A lone tyrosine stood out at the binding site of the target, a DUF3077 domain-containing protein, on a largely helical surface rich in leucine, alanine and glutamate.

The target sequence was: MINPTTTVEEALSEAIALTLSVSSILGALTTSDEEHACLYALEIAAEMAGDLVDAALDSLREEGQQ

The starting design, an 83-residue minibinder, was: NRLGRKRNHPLTAAEKAELIRLSEPNLTAINDFVPPVSRPLEVARDGGGDAAERELRSLFAKAVAAAALMKKYSLEIQEVLDA

In silico complex, binder last:
């Protein structure tokens, strides 16, 4: 995910979409015989979500100091 | 009255504080998420012995638990953003 000129709300919304997708896909994998080739994609998606939440936290804390 | 409500103002101080409060454990859950490694799990199921099987199942269970926490906090954050 490219980090464009993004508000805190946009960053958190994108992180939410990624985390819900990770949860949904992992749940499907634990209840089926599906190929596990997408496990790497889950790692990438979680990493991107963490970067977005971390950036949003930094922004929220900085705004509070102003 | 929440249905169709569009945010008319920037985040309030209370909303920012709540987002920080929710985002911290959300980030912790995200960082705790270690996806189960597909190839070692397949090897363990094919003949890796009981101890290896239990270890891999434990790793899978931990990933599922972290994913559930990510979902929980993400839905709570969504509710603040939708308020």

All structures and binding outcomes here were computational estimates, and none was measured. The binder began with Leu19, Ile20, Leu27, Ile30 and Phe33 of its first helix against the target, along with a stripe of its second helix from Phe60 to Leu81. Each mutant was made from the incumbent, the best design up to that point, and compared with it. Residues belong to the binder unless marked as the target's.

The mutant with lysine in place of Leu56 was predicted to perform far worse against the target than the starting design. Leu56, on the second helix, had made no steady target contact, yet the mutant could not be placed with confidence. The contacts did not explain this, though the leucine may have supported the binder's own fold.

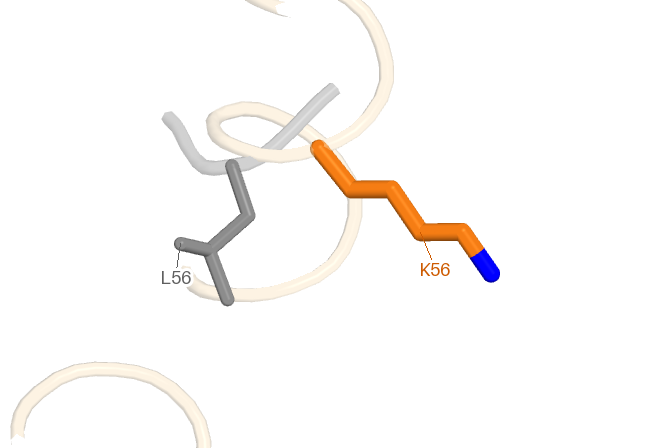
Lysine in place of Leu56 is overlaid on the earlier pose, with the old side chain gray, the new one orange and no target residue (blue in other close-ups) near enough to draw. Throughout, dashed lines are the polar contacts of just the one model drawn; the discussion ignores those that don't recur across predictions.

With tyrosine in place of Leu27 and leucine in place of Ala67, the binder appeared to match the incumbent's predicted binding. Tyr27 covered target Gly50, Val53 and Asp54 just as leucine had. Leu67 kept target Ser23 and reached target Leu26, but Val64 lost its hold there, so the added bulk seemed mainly to redistribute the packing.

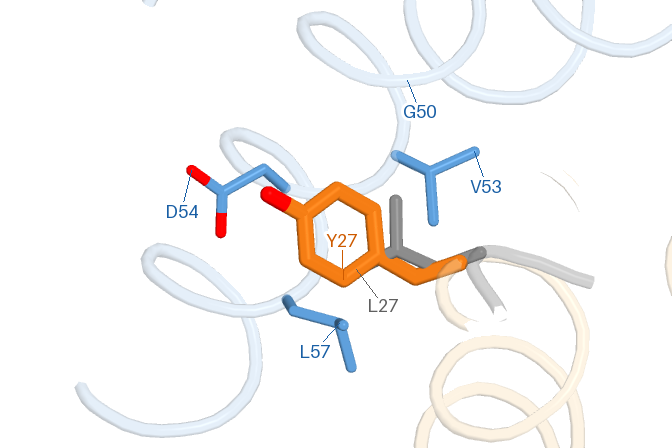
Tyrosine in place of Leu27 is shown with target Gly50, Val53, Asp54 and Leu57.

For isoleucine in place of Leu19, the computed binding outlook was likely negative. The new side chain still met target Leu12 and added target Leu60, while Glu24 slipped off target Leu57. Since the swap preserved hydrophobicity, shape was the likelier problem: isoleucine branches close to the backbone and fits a helix less easily.

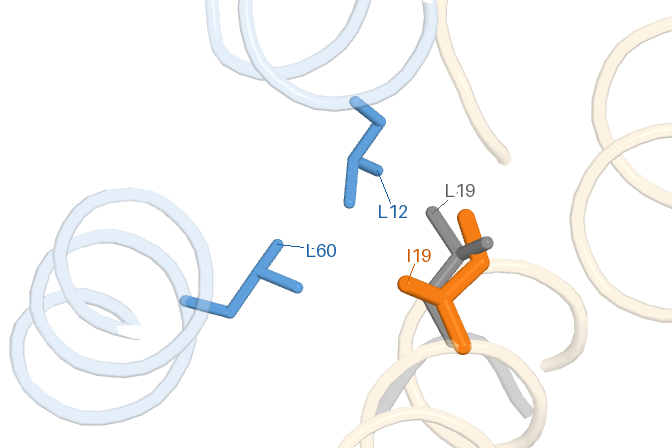
Isoleucine in place of Leu19 is shown with target Leu12 and Leu60.

Against the target, the form with methionine in place of Ile20 was predicted to perform on a par with the incumbent. Isoleucine had bridged target Leu57 and Leu60, whereas methionine held only the latter. A flexible nonpolar chain apparently served well enough on this greasy patch.

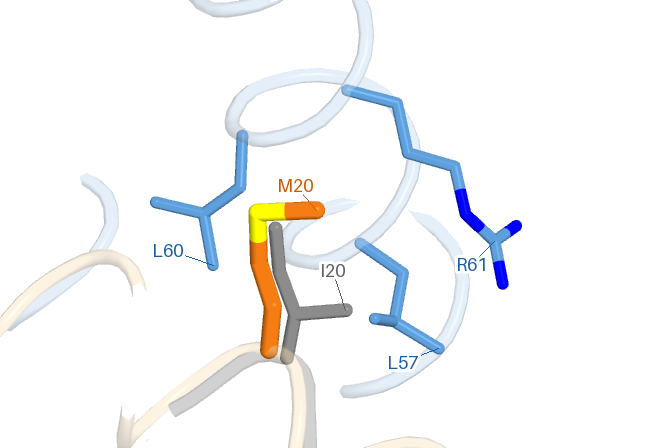
Methionine in place of Ile20 is shown with target Leu57, Leu60 and Arg61.

With leucine in place of Phe33 and glutamate in place of Met70, the modelled binder appeared to underperform the incumbent. The phenyl ring had spanned target Val22, Leu26, Leu42 and Ala46, of which leucine reached only the alanine. Glu70 hydrogen-bonded to target Thr19 but gave up methionine's contact with target Val22. Both swaps thinned the nonpolar packing, and either could have been responsible.

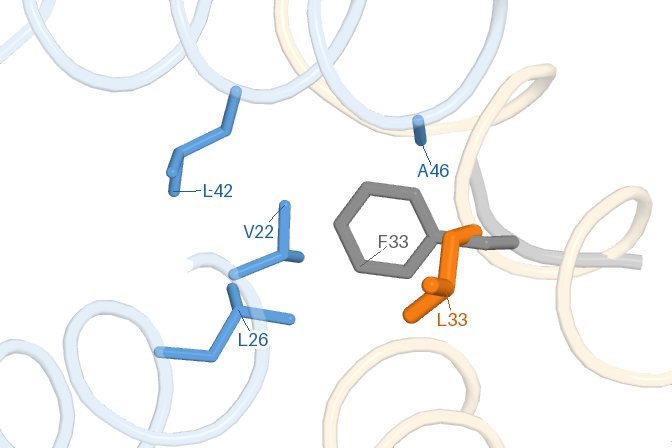
Leucine in place of Phe33 is shown with target Val22, Leu26, Leu42 and Ala46.

Tyrosine in place of Lys71 had a predicted binding outlook that was likely neutral. The ring lay against target Leu20 and Ser23, as the lysine had, and seemed to offer nothing beyond what lysine's hydrocarbon stem supplied. The starting design remained the incumbent.

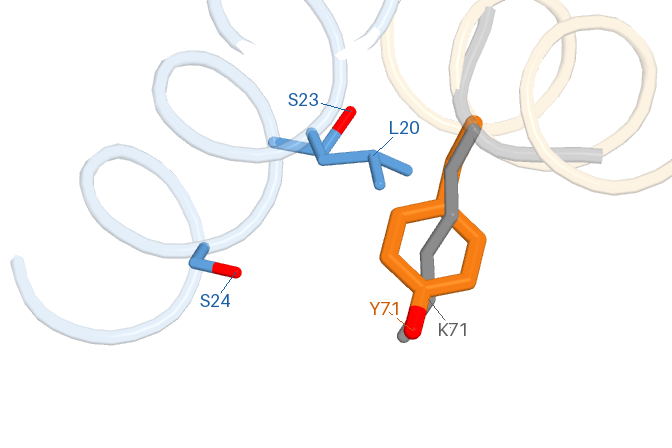
Tyrosine in place of Lys71 is shown with target Leu20, Ser23 and Ser24.

The mutant with serine in place of Asn1 and tyrosine in place of Asn26 was predicted to bind better than the incumbent, and both swaps were carried forward. Position 1, in a loop, had no lasting target contact either way. Asn26 had only grazed target Val53, but tyrosine reached from the first helix to target Ala15, Thr19 and Val53, hydrogen-bonding to the alanine's backbone and to the threonine. A ring with a polar tip suited that mixed surface and was the plausible source of the gain, although it was not tested alone.

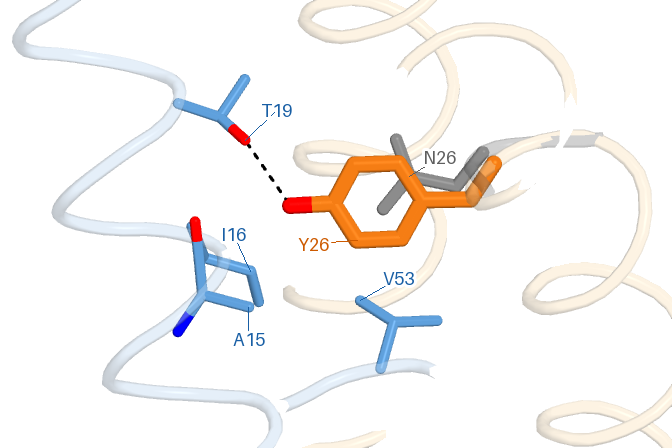
Tyrosine in place of Asn26 is shown with target Ala15, Ile16, Thr19 and Val53.

With lysine in place of Leu19, the binder appeared to fall far below the new incumbent in predicted binding. Leucine had rested on target Leu12, and with lysine no reliable arrangement of the complex emerged. Burying a charge against that nonpolar neighbor was probably too costly.

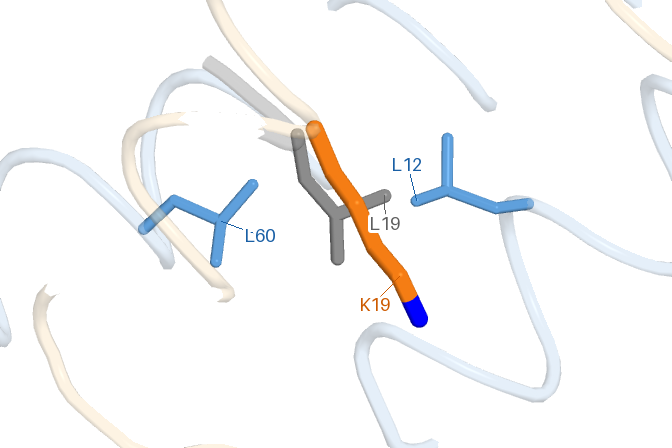
Lysine in place of Leu19 is overlaid on the earlier pose beside target Leu12 and Leu60.

For asparagine in place of Ser1 together with lysine in place of Glu76, the computed outlook was likely neutral. Neither position engaged the target steadily, before or after. That Asn1 could return without evident cost pointed further toward Tyr26 as the source of the earlier gain.

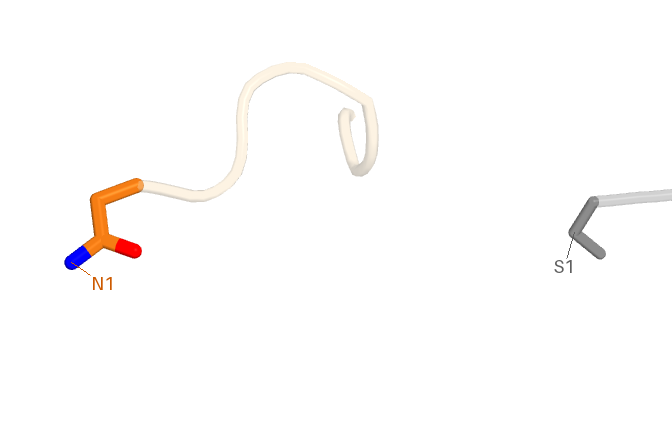
Asparagine in place of Ser1 is shown with the old binder overlaid on the new pose and no target residue close enough to draw.

Against the target, the form with lysine in place of Ile20 and valine in place of Ile30 was predicted to do worse than the incumbent. Lys20 still lay across target Leu57 and Leu60, but brought a charge to them. Val30 kept target Gly50 and lost target Ala49, while nearby Tyr26 lost its packing and hydrogen bond at target Ala15. The effects of the added charge and the shorter side chain could not be separated.

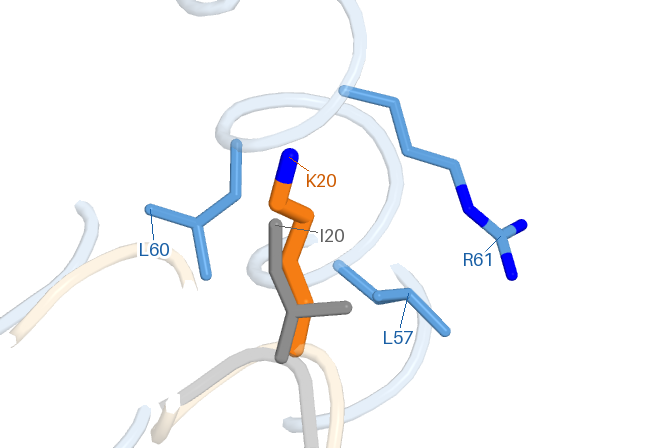
Lysine in place of Ile20 is shown with target Leu57, Leu60 and Arg61.

With arginine in place of Ala67, the binder was expected to underperform the incumbent. Alanine had just brushed target Leu26, whereas arginine pressed against it and hydrogen-bonded to target Ser23, including its backbone. These richer contacts did not account for the decline; perhaps they failed to repay the cost of stripping water from a charged group.

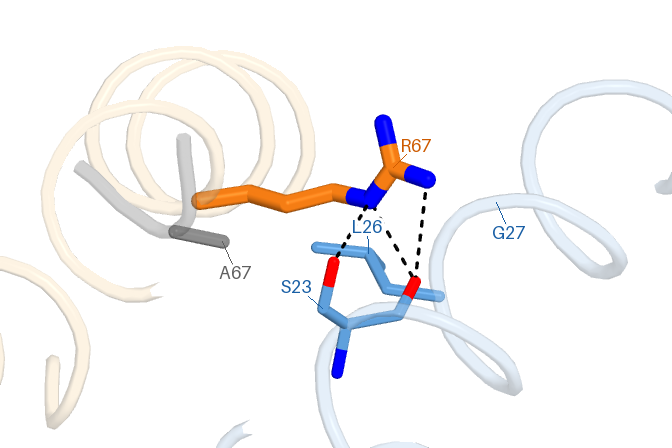
Arginine in place of Ala67 is shown with target Ser23, Leu26 and Gly27.

Glutamate in place of Ile77 had a strongly negative predicted outlook. Isoleucine had seated the far end of the second helix on target Leu12 and Ile16, and the mutant found no convincing binding position. Those hydrocarbon side chains presumably offered a carboxylate nothing in exchange for its lost water.

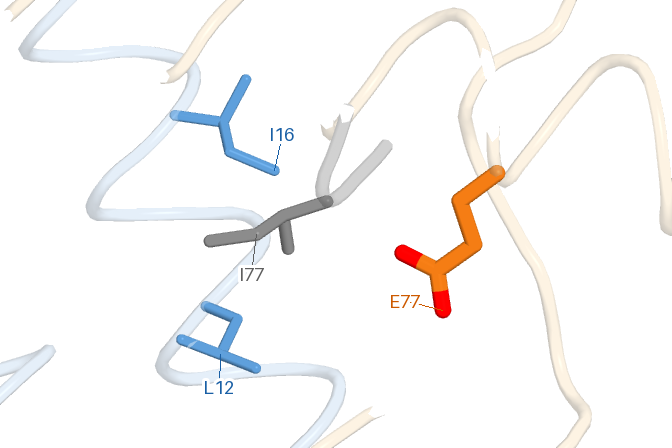
Glutamate in place of Ile77 is overlaid on the earlier pose beside target Leu12 and Ile16.

The mutant with asparagine in place of Tyr26 and arginine in place of Leu41 was computed to perform worse against the target than the incumbent. Asn26 surrendered the packing and hydrogen bonds at target Ala15 and Thr19 and scarcely reached target Val53. Leu41 had leaned on target His36 and Leu39, while arginine found no stable partner. The result fitted a useful role for Tyr26, though either swap could have contributed.

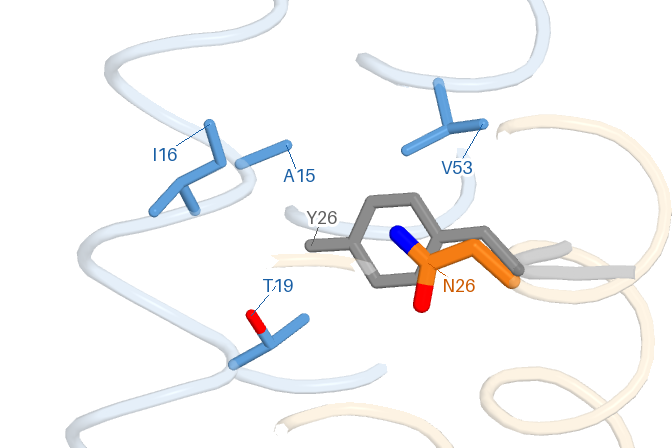
Asparagine in place of Tyr26 is shown with target Ala15, Ile16, Thr19 and Val53.

With tyrosine in place of Phe60, the binder was predicted to outbind the incumbent, and it took over that role. Phenylalanine, on the second helix, had touched target Leu26, Thr30 and Leu39, and tyrosine kept only the first of these. Elsewhere, Pro35 gained target Glu43 and Val37 gained target Tyr40, while Ser38 lost a hydrogen bond. The new hydroxyl may have suited a partly polar spot, but these shifts gave no clear explanation.

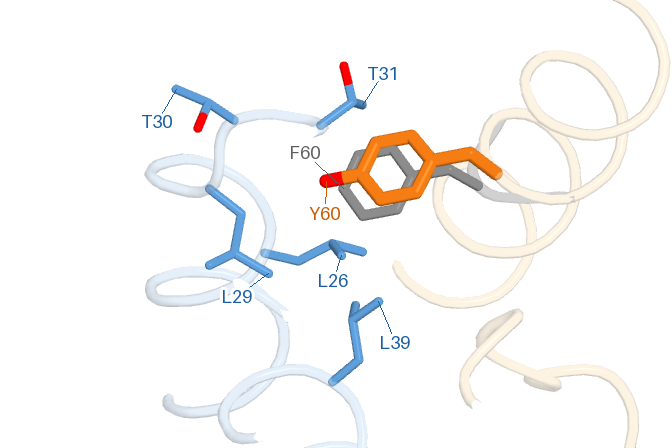
Tyrosine in place of Phe60 is shown with target Leu26, Leu29, Thr30, Thr31 and Leu39.

For tryptophan in place of Leu19, the modelled binding outlook was sharply negative. Where leucine had fitted against target Leu12, the large indole left the complex without a trustworthy placement. Taken with the isoleucine and lysine mutants, this suggested a position sensitive to size and shape as well as charge.

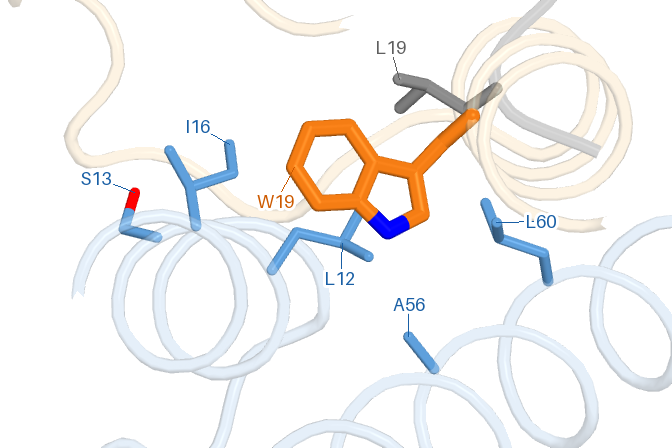
Tryptophan in place of Leu19 is overlaid on the earlier pose beside target Leu12, Ser13, Ile16, Ala56 and Leu60.

Against the target, the form with valine in place of Ile20 was predicted to run level with the incumbent. Though a carbon smaller, valine kept the contacts with target Leu57 and Leu60. As with methionine, the exact shape of a nonpolar residue seemed to matter little here.

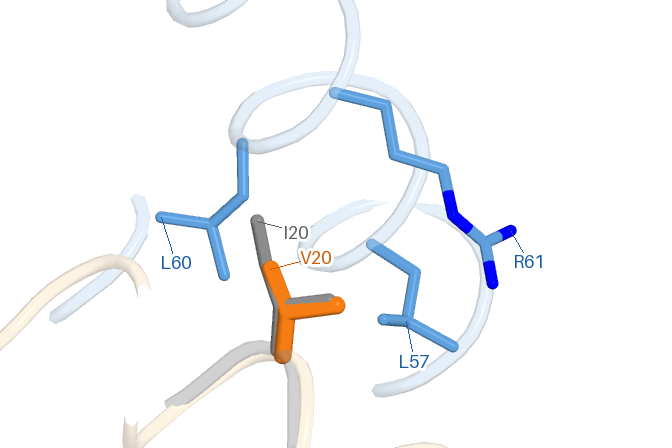
Valine in place of Ile20 is shown with target Leu57, Leu60 and Arg61.

With lysine in place of Arg57, the binder appeared to equal the incumbent in computed binding. Neither side chain at this second-helix position held on to the target, and the positive charge was preserved. Contacts reshuffled between Val34 and Leu41 without evident consequence.

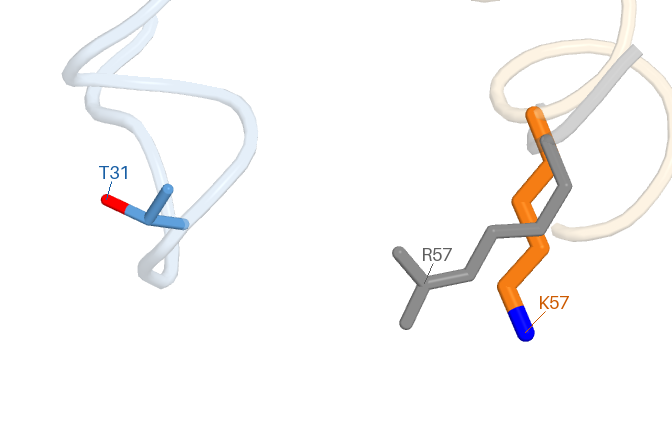
Lysine in place of Arg57 is shown with target Thr31.

Tyrosine in place of Pro40 had a predicted outlook that was likely positive, and this mutant became the incumbent. Proline had made no persistent target contact, whereas the ring settled on target Leu39. Leu41 also picked up that leucine, and Val34 met target Glu47, although Pro35 and Val37 lost contacts. Covering the leucine probably helped, and removing a proline may also have eased the local helix.

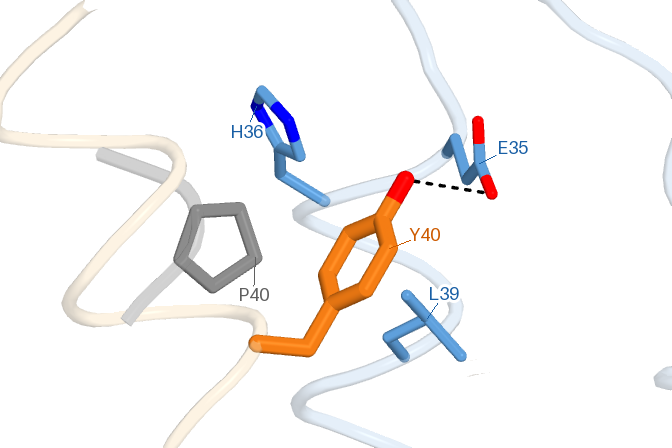
Tyrosine in place of Pro40 is shown with target Glu35, His36 and Leu39, the old binder overlaid on the new pose.

The mutant with lysine in place of Arg5 and arginine in place of Leu41 was predicted to perform on a par with the incumbent and was not kept. Position 5, in a loop, made no steady contact in either form. Arg41 lost target His36 but retained target Leu39 and Tyr40 and formed a salt bridge with target Glu43. That trade may have balanced out, and it cautioned against blaming arginine for the earlier decline alongside Asn26.

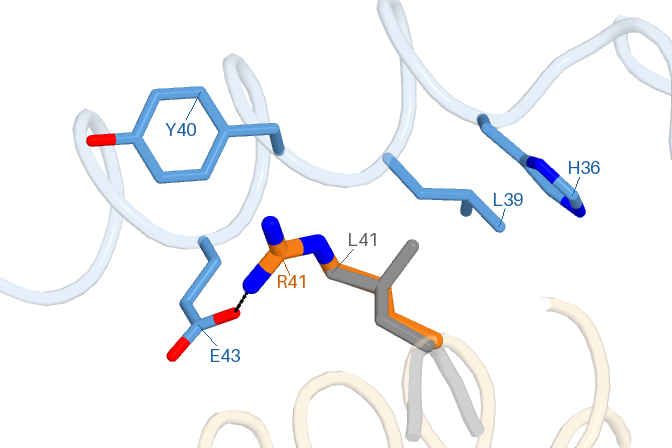
Arginine in place of Leu41 is shown with target His36, Leu39, Tyr40 and Glu43.

The best design overall carried Ser1, Tyr26, Tyr40 and Tyr60. It was predicted to bind far better than the start, with a confidently modelled interface in which Tyr60 also hydrogen-bonded to the backbone of target Leu26.

Its sequence was: SRLGRKRNHPLTAAEKAELIRLSEPYLTAINDFVPPVSRYLEVARDGGGDAAERELRSLYAKAVAAAALMKKYSLEIQEVLDA

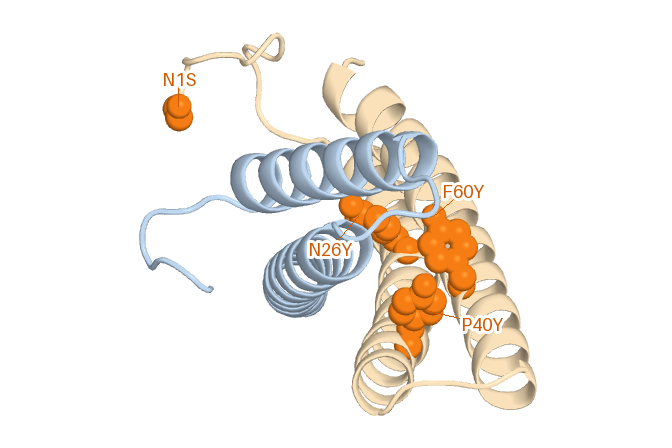
The whole final complex is shown with the target pale blue, the binder pale orange and the side chains that differ from the start as orange spheres.

The predictions favored a closely fitted nonpolar core: leucine at position 19 against target Leu12, isoleucine at 77 against target Leu12 and Ile16, and isoleucine, valine or methionine at 20 near target Leu60. Ile30, Phe33 and Met70 seemed worth keeping, though they were changed only in paired swaps, and Lys16 and Glu24 supplied salt bridges to target Glu63 and Arg61. Around that core, tyrosine was favored where it found something new to engage: at 26 against target Ala15 and Thr19, at 60 by the backbone of target Leu26, and at 40 over target Leu39. It brought no evident gain at 27 or 71, where it repeated existing contacts. The predictions argued against lysine, extra bulk or altered branching at 19, glutamate at 77, arginine at 67, and lysine at 56, even though that position made no steady contact with the target.